The target was the Mth938 domain-containing protein.

Target sequence: MSSPEIASLSWGQMKVQGSTKTYKDCKVWPGGSRAWDWRETGTEHSPGVQPADVEEVVKKGVQTLVIGRGMSEALKVPPSTLEYLEKQGIDVRVLQTEQAVKEYNALVAQGVRVGGVFHSTC

Starting minibinder sequence: SRRIVRLLERFQRRMRRQFRRIHRFGRRLLKRYGLMRELERFERDFDAAYDRFFEFIQGLIERYAQ

Predicted structure:
Amino acid sequence: MSSPEIASLSWGQMKVQGSTKTYKDCKVWPGGSRAWDWRETGTEHSPGVQPADVEEVVKKGVQTLVIGRGMSEALKVPPSTLEYLEKQGIDVRVLQTEQAVKEYNALVAQGVRVGGVFHSTC
Amino acid sequence: SRRIVRLLERFQRRMRRQFRRIHRFGRRLLKRYGLMRELERFERDFDAAYDRFFEFIQGLIERYAQ
């Protein structure tokens, strides 16, 4: 299964190839996407993205994981999450969300098994 | 009806633009005065307010689209 493209991004809105849903926050993996609900893990902007937030995508078997940390870069990515991903052997790209979407789609075009978690507001 | 759904979608887009404007202003103000702890709280509370508002509107859109 291939990674879906992110079809559009604007402030507070994302669309993913193969989904009829519009997301504010989303998880994307080879073969699928879903809403990223911060209440499931208790995530807040600080200390930021938790290992539990990315675990679902990791378990899909990705080579690279892209993290979009918000349009104003308010979402932090703490060392514990980076360490978790490193231990899984995953190449990690942490970027402002517009840049993250561009990087993610470039990796899709290259045929990389890429996943991501993206925050499209602050 | 389909007309109500279109009106709700327009309202949702307009309100999203206003939320972005308010966020930008609040962020700039707090950063200007070096109020970084208040900025972190603002980011959290603002995003939570966004979620509550847009979950309500999206629920209406889905209800009337059926």

Every structure and every effect on binding described here was computed rather than measured.

## Trial 1: Position 20

Compared with the starting design, the binder carrying R20->Q showed a gain in predicted affinity. On the binder's first helix, arginine and glutamine both lay against target W11, so the contacts did not explain the gain. Perhaps a shorter, neutral side chain suited that spot better. This variant became the baseline, the best design so far, on which further edits were made.

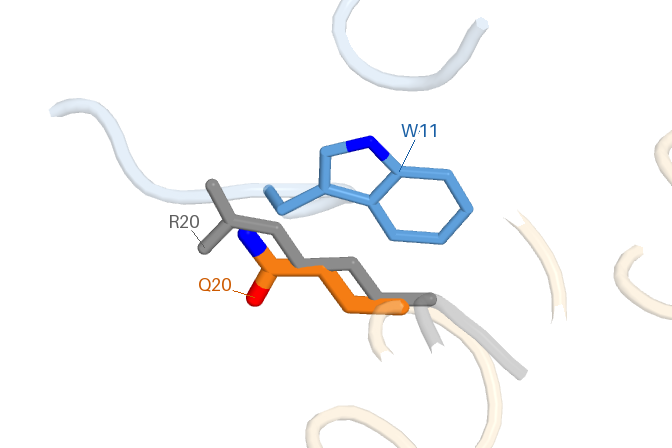
R20->Q beside target W11, with the old side chain in gray, the new one in orange and target residues in blue. These views use one predicted model apiece and draw its polar contacts as dashes; the discussion ignores those that don't recur across predictions.

## Trial 2: Positions 16, 24 and 27

R16->S, R24->Q and R27->H together seemed to enhance predicted affinity. All lay on the first helix. Binder R16 had rested on target G12 and Q13, whereas serine only grazed target W11 and Q13. Position 27 eased away from target S72, and position 24 had no lasting contact either way. Meanwhile, binder Q12, F19 and Y50 settled against target Q13, W11 and G12, respectively. Shedding bulk and positive charge may have let the binder seat differently, and all three edits were carried forward.

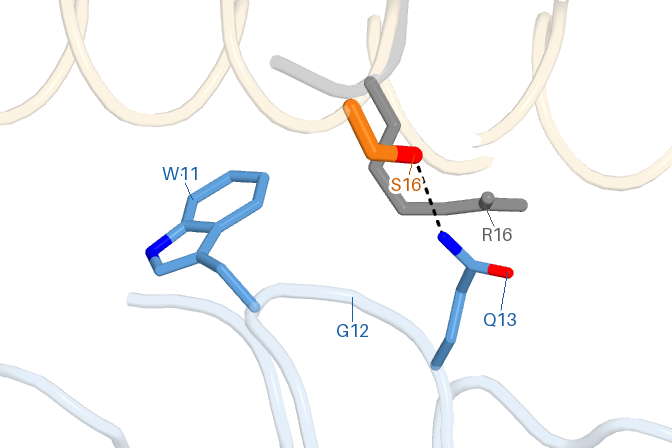
R16->S beside target W11, G12 and Q13.

## Trial 3: Positions 13, 16 and 44

Following R13->Q, S16->M and R44->V, the target was predicted to be bound about as well as by the baseline. The binder's new glutamine hydrogen-bonded to target Q13, and the methionine leaned on that same residue. On the second helix, valine met target H45 more fully than arginine had. Notice that added contacts brought no clear benefit here. The baseline stayed.

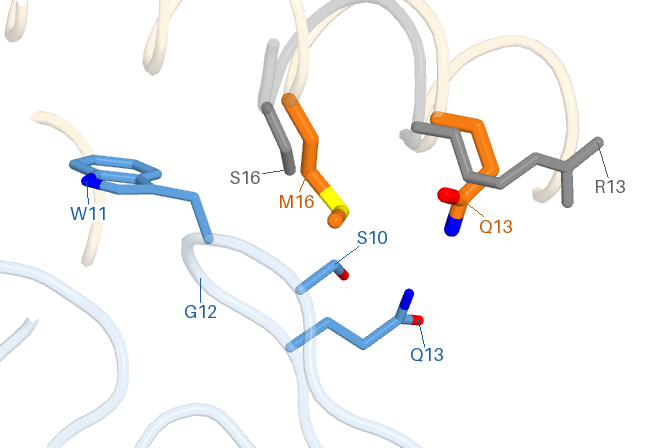
S16->M and R13->Q near target S10, W11, G12 and Q13.

## Trial 4: Positions 19, 43 and 46

For F19->I, E43->Y and F46->Y, the model returned impaired binding. Binder positions 19 and 46 still flanked target W11, and tyrosine at 43 reached target C122 as well as A74. Elsewhere, binder D51 came close to target D25. Repulsion between those acids may have hurt, as may losing the ring at 19 or the charge at 43, but no cause was isolated. The edits were dropped.

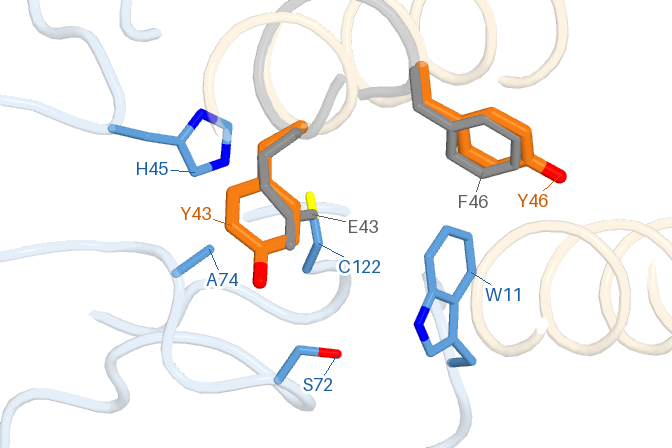
E43->Y and F46->Y among target W11, H45, S72, A74 and C122.

## Trial 5: Positions 33, 46 and 48

Y33->A, F46->L and A48->R likely made the design a tighter binder than the baseline, according to the prediction. On the second helix, arginine at 48 formed a salt bridge with target E44, where alanine had offered nothing. Leucine at 46 only brushed target W11 and C122, while position 33 remained off the interface.

Across on the first helix, binder H23 gained hydrogen bonds to target W11 and S72, and binder H27 closed against target S72. Removing the phenylalanine ring from beside the tryptophan may have made room for this, though the edits shared the credit. All three joined the baseline.

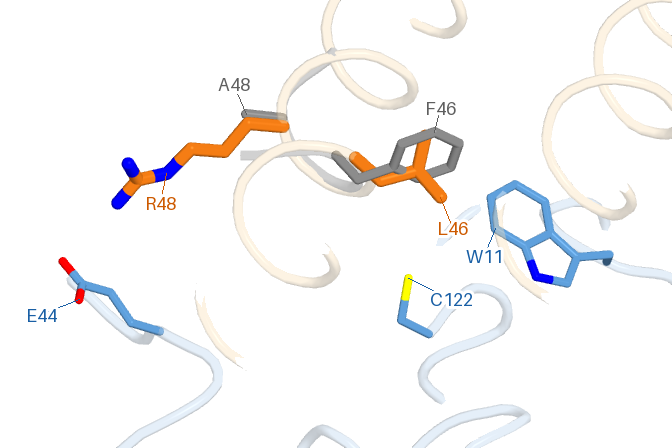
F46->L and A48->R with target W11, E44 and C122.

## Trial 6: Positions 43, 44 and 47

Compared with the baseline, the binder carrying E43->R, R44->Y and D47->F showed a large loss of predicted affinity. Binder D47 had formed a salt bridge with target K24 and a hydrogen bond with target T121. Phenylalanine could make neither, and lay against target W38, H45 and H119. Position 43 reversed its charge and lost its hydrogen bond to target S72, while tyrosine at 44 found no partner. Binder H23 also lost its bond to target W11. The combined loss of polar links plausibly explained the fall, and nothing was kept.

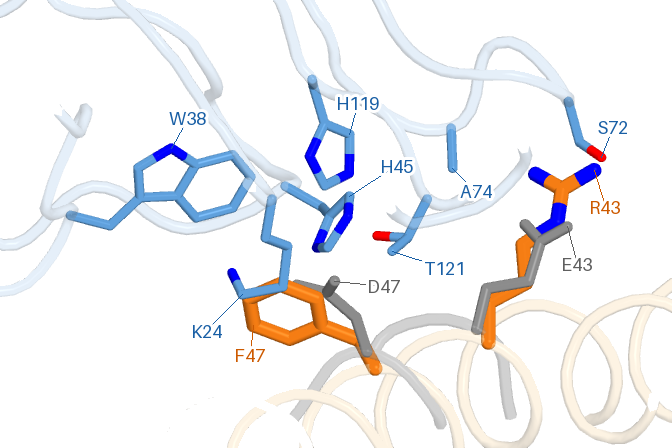
D47->F and E43->R among target K24, W38, H45, S72, A74, H119 and T121.

## Trial 7: Positions 20, 22 and 23

Q20->R, I22->R and H23->Y seemed to diminish modelled affinity. Tyrosine at 23 touched target S72 and C122 but lacked histidine's hydrogen bonds to target W11 and S72, perhaps because its larger ring placed its polar group elsewhere. Binder E43 also let go of target S72 and A74. Position 22 stayed clear of the target, but arginine at 20 undid an earlier gain, so the tyrosine could not take all the blame. The baseline stood.

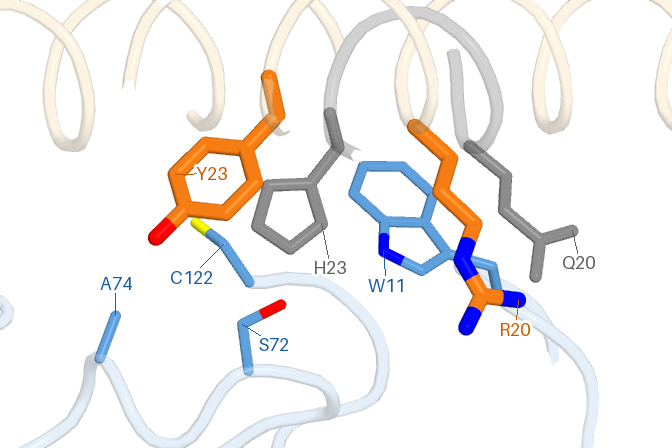
H23->Y and Q20->R near target W11, S72, A74 and C122.

## Trial 8: Position 47

Following D47->P, the target was expected to be bound far worse than by the baseline. Proline sat against target H45 and C122, giving up the aspartate's links to target K24 and T121. On the other helix, binder H23 lost its hold on target W11 and S72. Proline lacks the backbone hydrogen that a helix relies on, so a distorted second helix could explain why the effect spread. The edit was discarded.

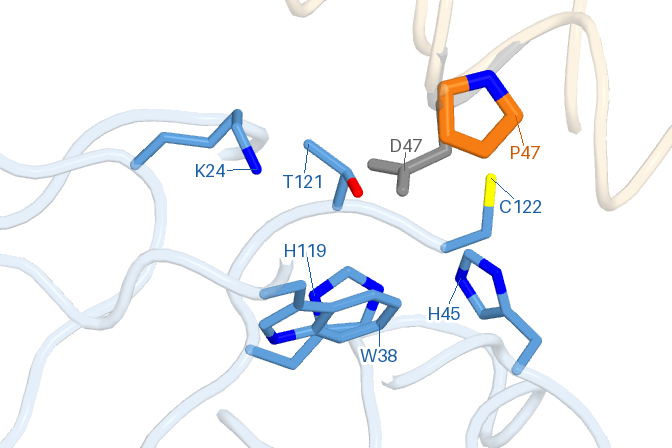
D47->P among target K24, W38, H45, H119, T121 and C122.

## Trial 9: Position 55

The model's answer for E55->D was essentially unaltered binding. The shorter acid, further along the second helix, kept the salt bridge with target R39, suggesting that either length would serve. Elsewhere, binder D47 exchanged its bridge to target K24 for hydrogen bonds to target H45, H119 and the C122 backbone, and binder R48 parted from target E44. The baseline retained glutamate.

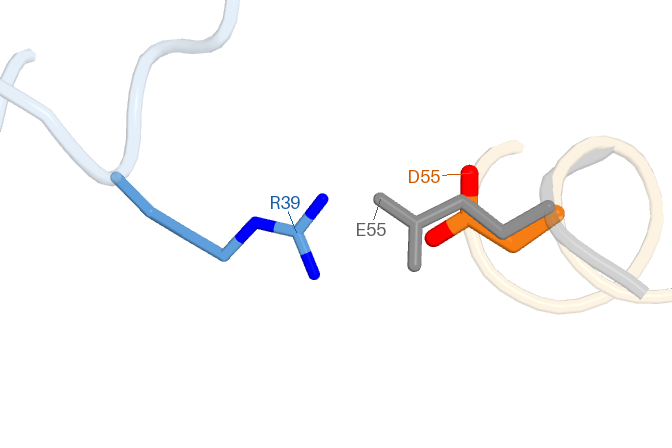
E55->D beside target R39.

## Trial 10: Position 12

Q12->L likely made the binder neither tighter nor looser, by the prediction. Leucine on the first helix rested against target Q13 just as glutamine had, so that contact apparently did not require a polar side chain. The edit was not adopted.

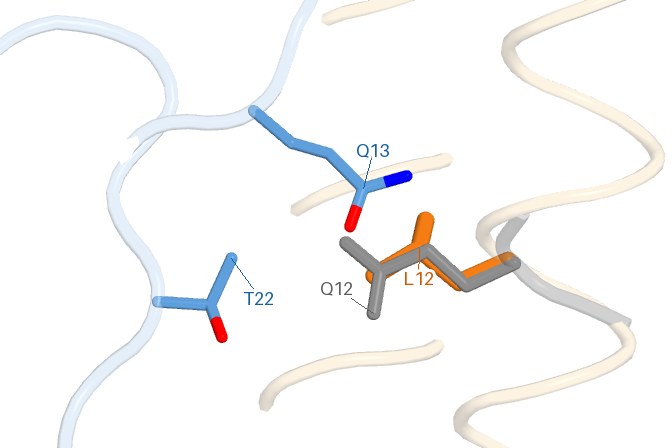
Q12->L near target Q13 and T22.

## Trial 11: Positions 12, 51 and 54

Against the baseline, the binder carrying Q12->H, D51->A and F54->S showed no real change in computed affinity. Histidine added a hydrogen bond to target Q13. Alanine gave up a salt bridge with target K24 but also removed an acid from beside target D25. Serine lost the phenylalanine's contact with target T22, Y23 and K24, while binder Q58 bonded to the backbone of target T22. Gains and losses may have cancelled, and the baseline remained.

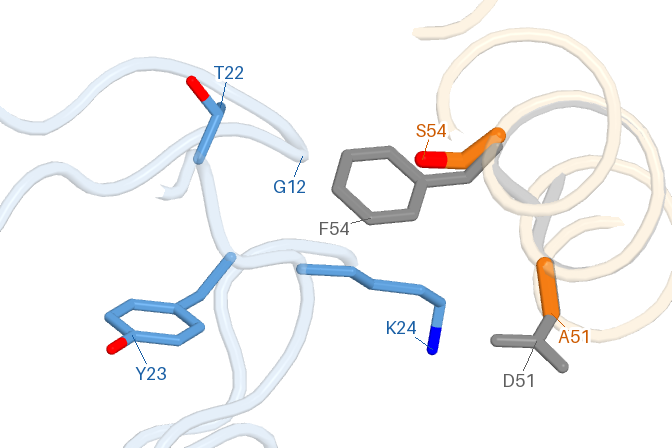
F54->S and D51->A beside target G12, T22, Y23 and K24.

## Trial 12: Position 20

Q20->I appeared to lower predicted affinity. Isoleucine still met target W11, but binder H27 slipped from target S72. Binder D47 and R48 lost their bridges to target K24 and E44, although the aspartate gained hydrogen bonds. Much the same rearrangement had been harmless in trial 9, so the contacts explained little. Branching near the backbone may have fitted poorly here. Glutamine stayed.

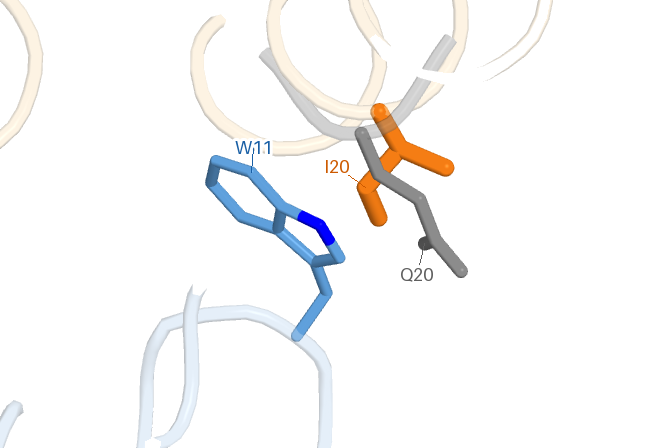
Q20->I beside target W11.

## Trial 13: Position 48

After R48->K, the target was modelled as bound about as well as by the baseline. Lysine kept the positive charge but only skimmed target E44, without arginine's salt bridge. That suggested the bridge itself was not essential to the gain in trial 5. The baseline kept arginine.

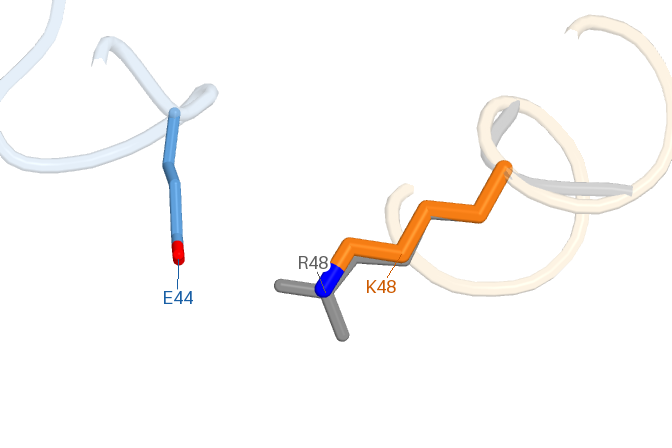
R48->K beside target E44.

## Trial 14: Position 47

For D47->E, the model reported little change in binding. The longer acid gave up target K24 but hydrogen-bonded to target H45, H119, T121 and the C122 backbone. Binder E40 and R48 lost their salt bridges with target K76 and E44. The new hydrogen bonds may have compensated, and the edit was set aside.

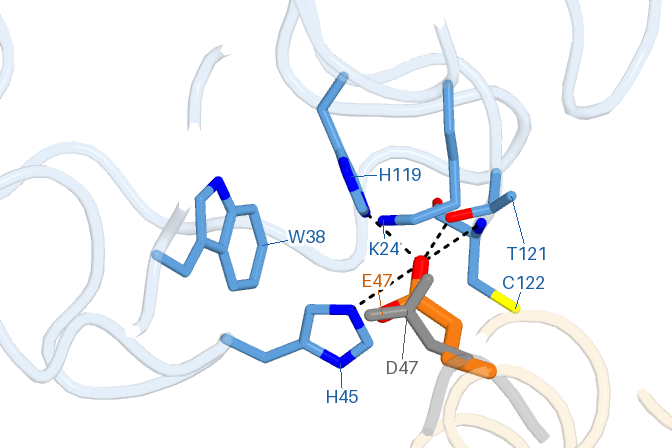
D47->E among target K24, W38, H45, H119, T121 and C122.

## Trial 15: Positions 19, 44 and 47

F19->L, R44->H and D47->M likely left predicted binding neither tighter nor looser. Leucine maintained contact with target W11, and histidine, like arginine, scarcely reached target H45. Methionine traded the aspartate's polar bonds for contact with target W38, H45 and H119.

Recall that phenylalanine had met those same residues in trial 6. Charge at 47 therefore seemed dispensable, and the difference may have lain in methionine's flexibility or in the accompanying edits. The baseline was unchanged.

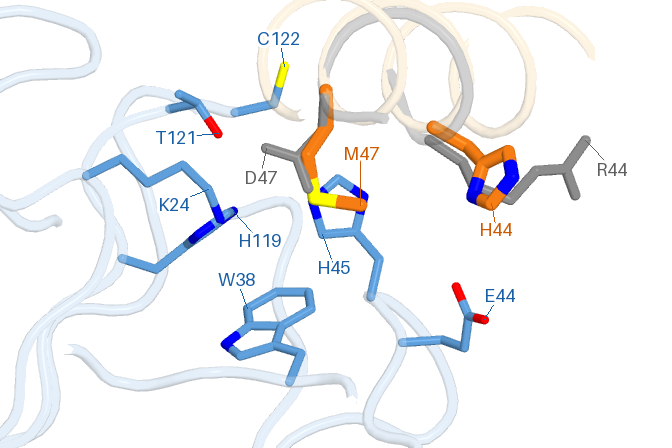
D47->M and R44->H among target residues including K24, W38, E44, H45 and H119.

## Trial 16: Positions 23, 44 and 47

Relative to the baseline, the binder carrying H23->Y, R44->A and D47->E showed a loss of predicted affinity. Glutamate preserved the links to target K24 and T121, and position 44 remained marginal. Tyrosine again forfeited the hydrogen bonds to target W11 and S72, while binder H27 and E43 both lost target S72. Since D47->E alone had been neutral, the tyrosine was the likeliest cause, although it was never tested by itself. None of the edits was retained.

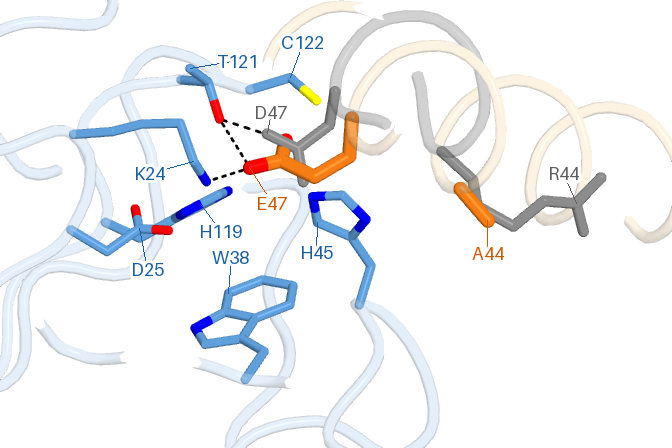
D47->E and R44->A near target residues including K24, D25, H45 and T121.

## Trial 17: Positions 14, 40 and 61

R14->F, E40->R and I61->L seemed to leave computed affinity intact. Binder positions 14 and 61 had no stable target contact before or after. Reversing the charge at 40 removed the salt bridge with target K76, and binder R48 lost target E44 too. Those bridges apparently contributed little, as often happens where water competes for the charges. The baseline held.

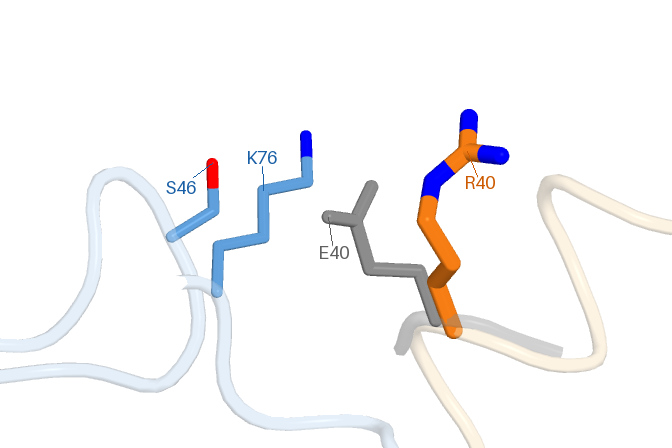
E40->R near target S46 and K76.

## Trial 18: Positions 20, 44 and 62

Following Q20->Y, R44->H and E62->Y, the target was predicted to be held about as well as by the baseline. Tyrosine at 20 lay against target W11, as binder L46 now did. Histidine only brushed target E44 and H45, and position 62 lost a faint contact with target K21. With so large a ring tolerated at 20, size alone seemed unlikely to explain the poorer showing of arginine and isoleucine. These edits were not carried forward.

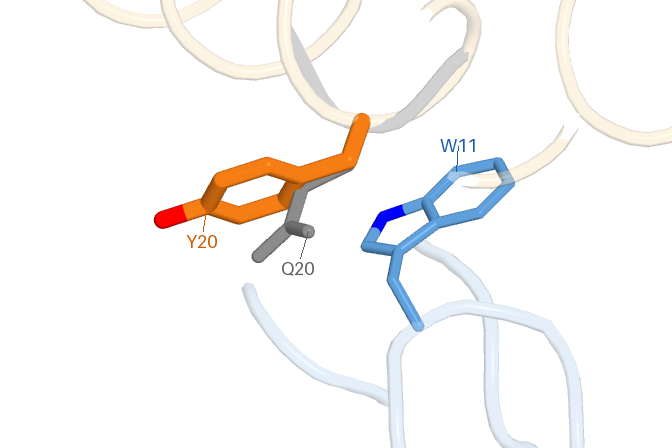
Q20->Y beside target W11.

## What the predictions favored

The best design overall came from trial 5, and its predicted binding was far better than that of the start, with a confidently modelled interface. It carried R16->S, R20->Q, R24->Q, R27->H, Y33->A, F46->L and A48->R.

Final sequence: SRRIVRLLERFQRRMSRQFQRIHQFGHRLLKRAGLMRELERFERDLDRAYDRFFEFIQGLIERYAQ

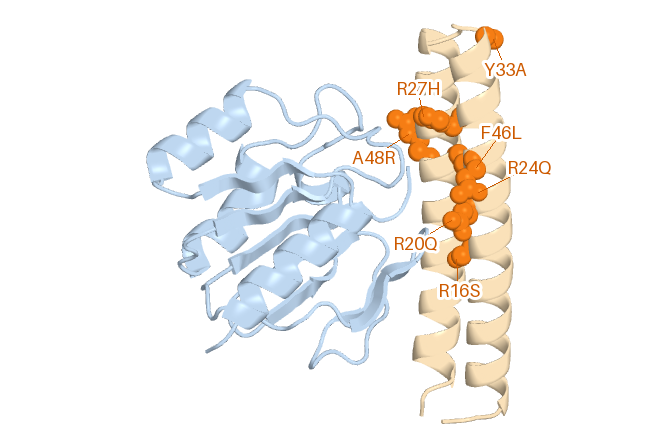
The final complex, with the target in pale blue, the binder in pale orange and side chains that differ from the start as orange spheres.

So what did this target want? On the binder's first helix, the predictions favored a group gathered around target W11: phenylalanine or leucine at 19, glutamine at 20 with tyrosine tolerated, and histidine at 23, which also bonded to target S72. They preferred smaller, largely neutral residues to arginines at 16, 24 and 27, taken as a set.

On the second helix, they favored keeping glutamate at 43 beside target S72 and A74, and having leucine at 46 with arginine or lysine at 48. Position 47 accepted aspartate, glutamate or methionine against target H45. Binder Y50 spanned target W11, G12, K24 and T121 but was never varied. Binder D51 and F54 covered the area around target K24, though they could be replaced in combination with Q12->H, and either acid at 55 paired with target R39. The salt bridges from 40 and 48 appeared expendable.

The clearest things to avoid, by these predictions, were proline at 47 and arginine or isoleucine at 20. Combined edits also argued against tyrosine at 23, tyrosine or arginine at 43, and phenylalanine at 47.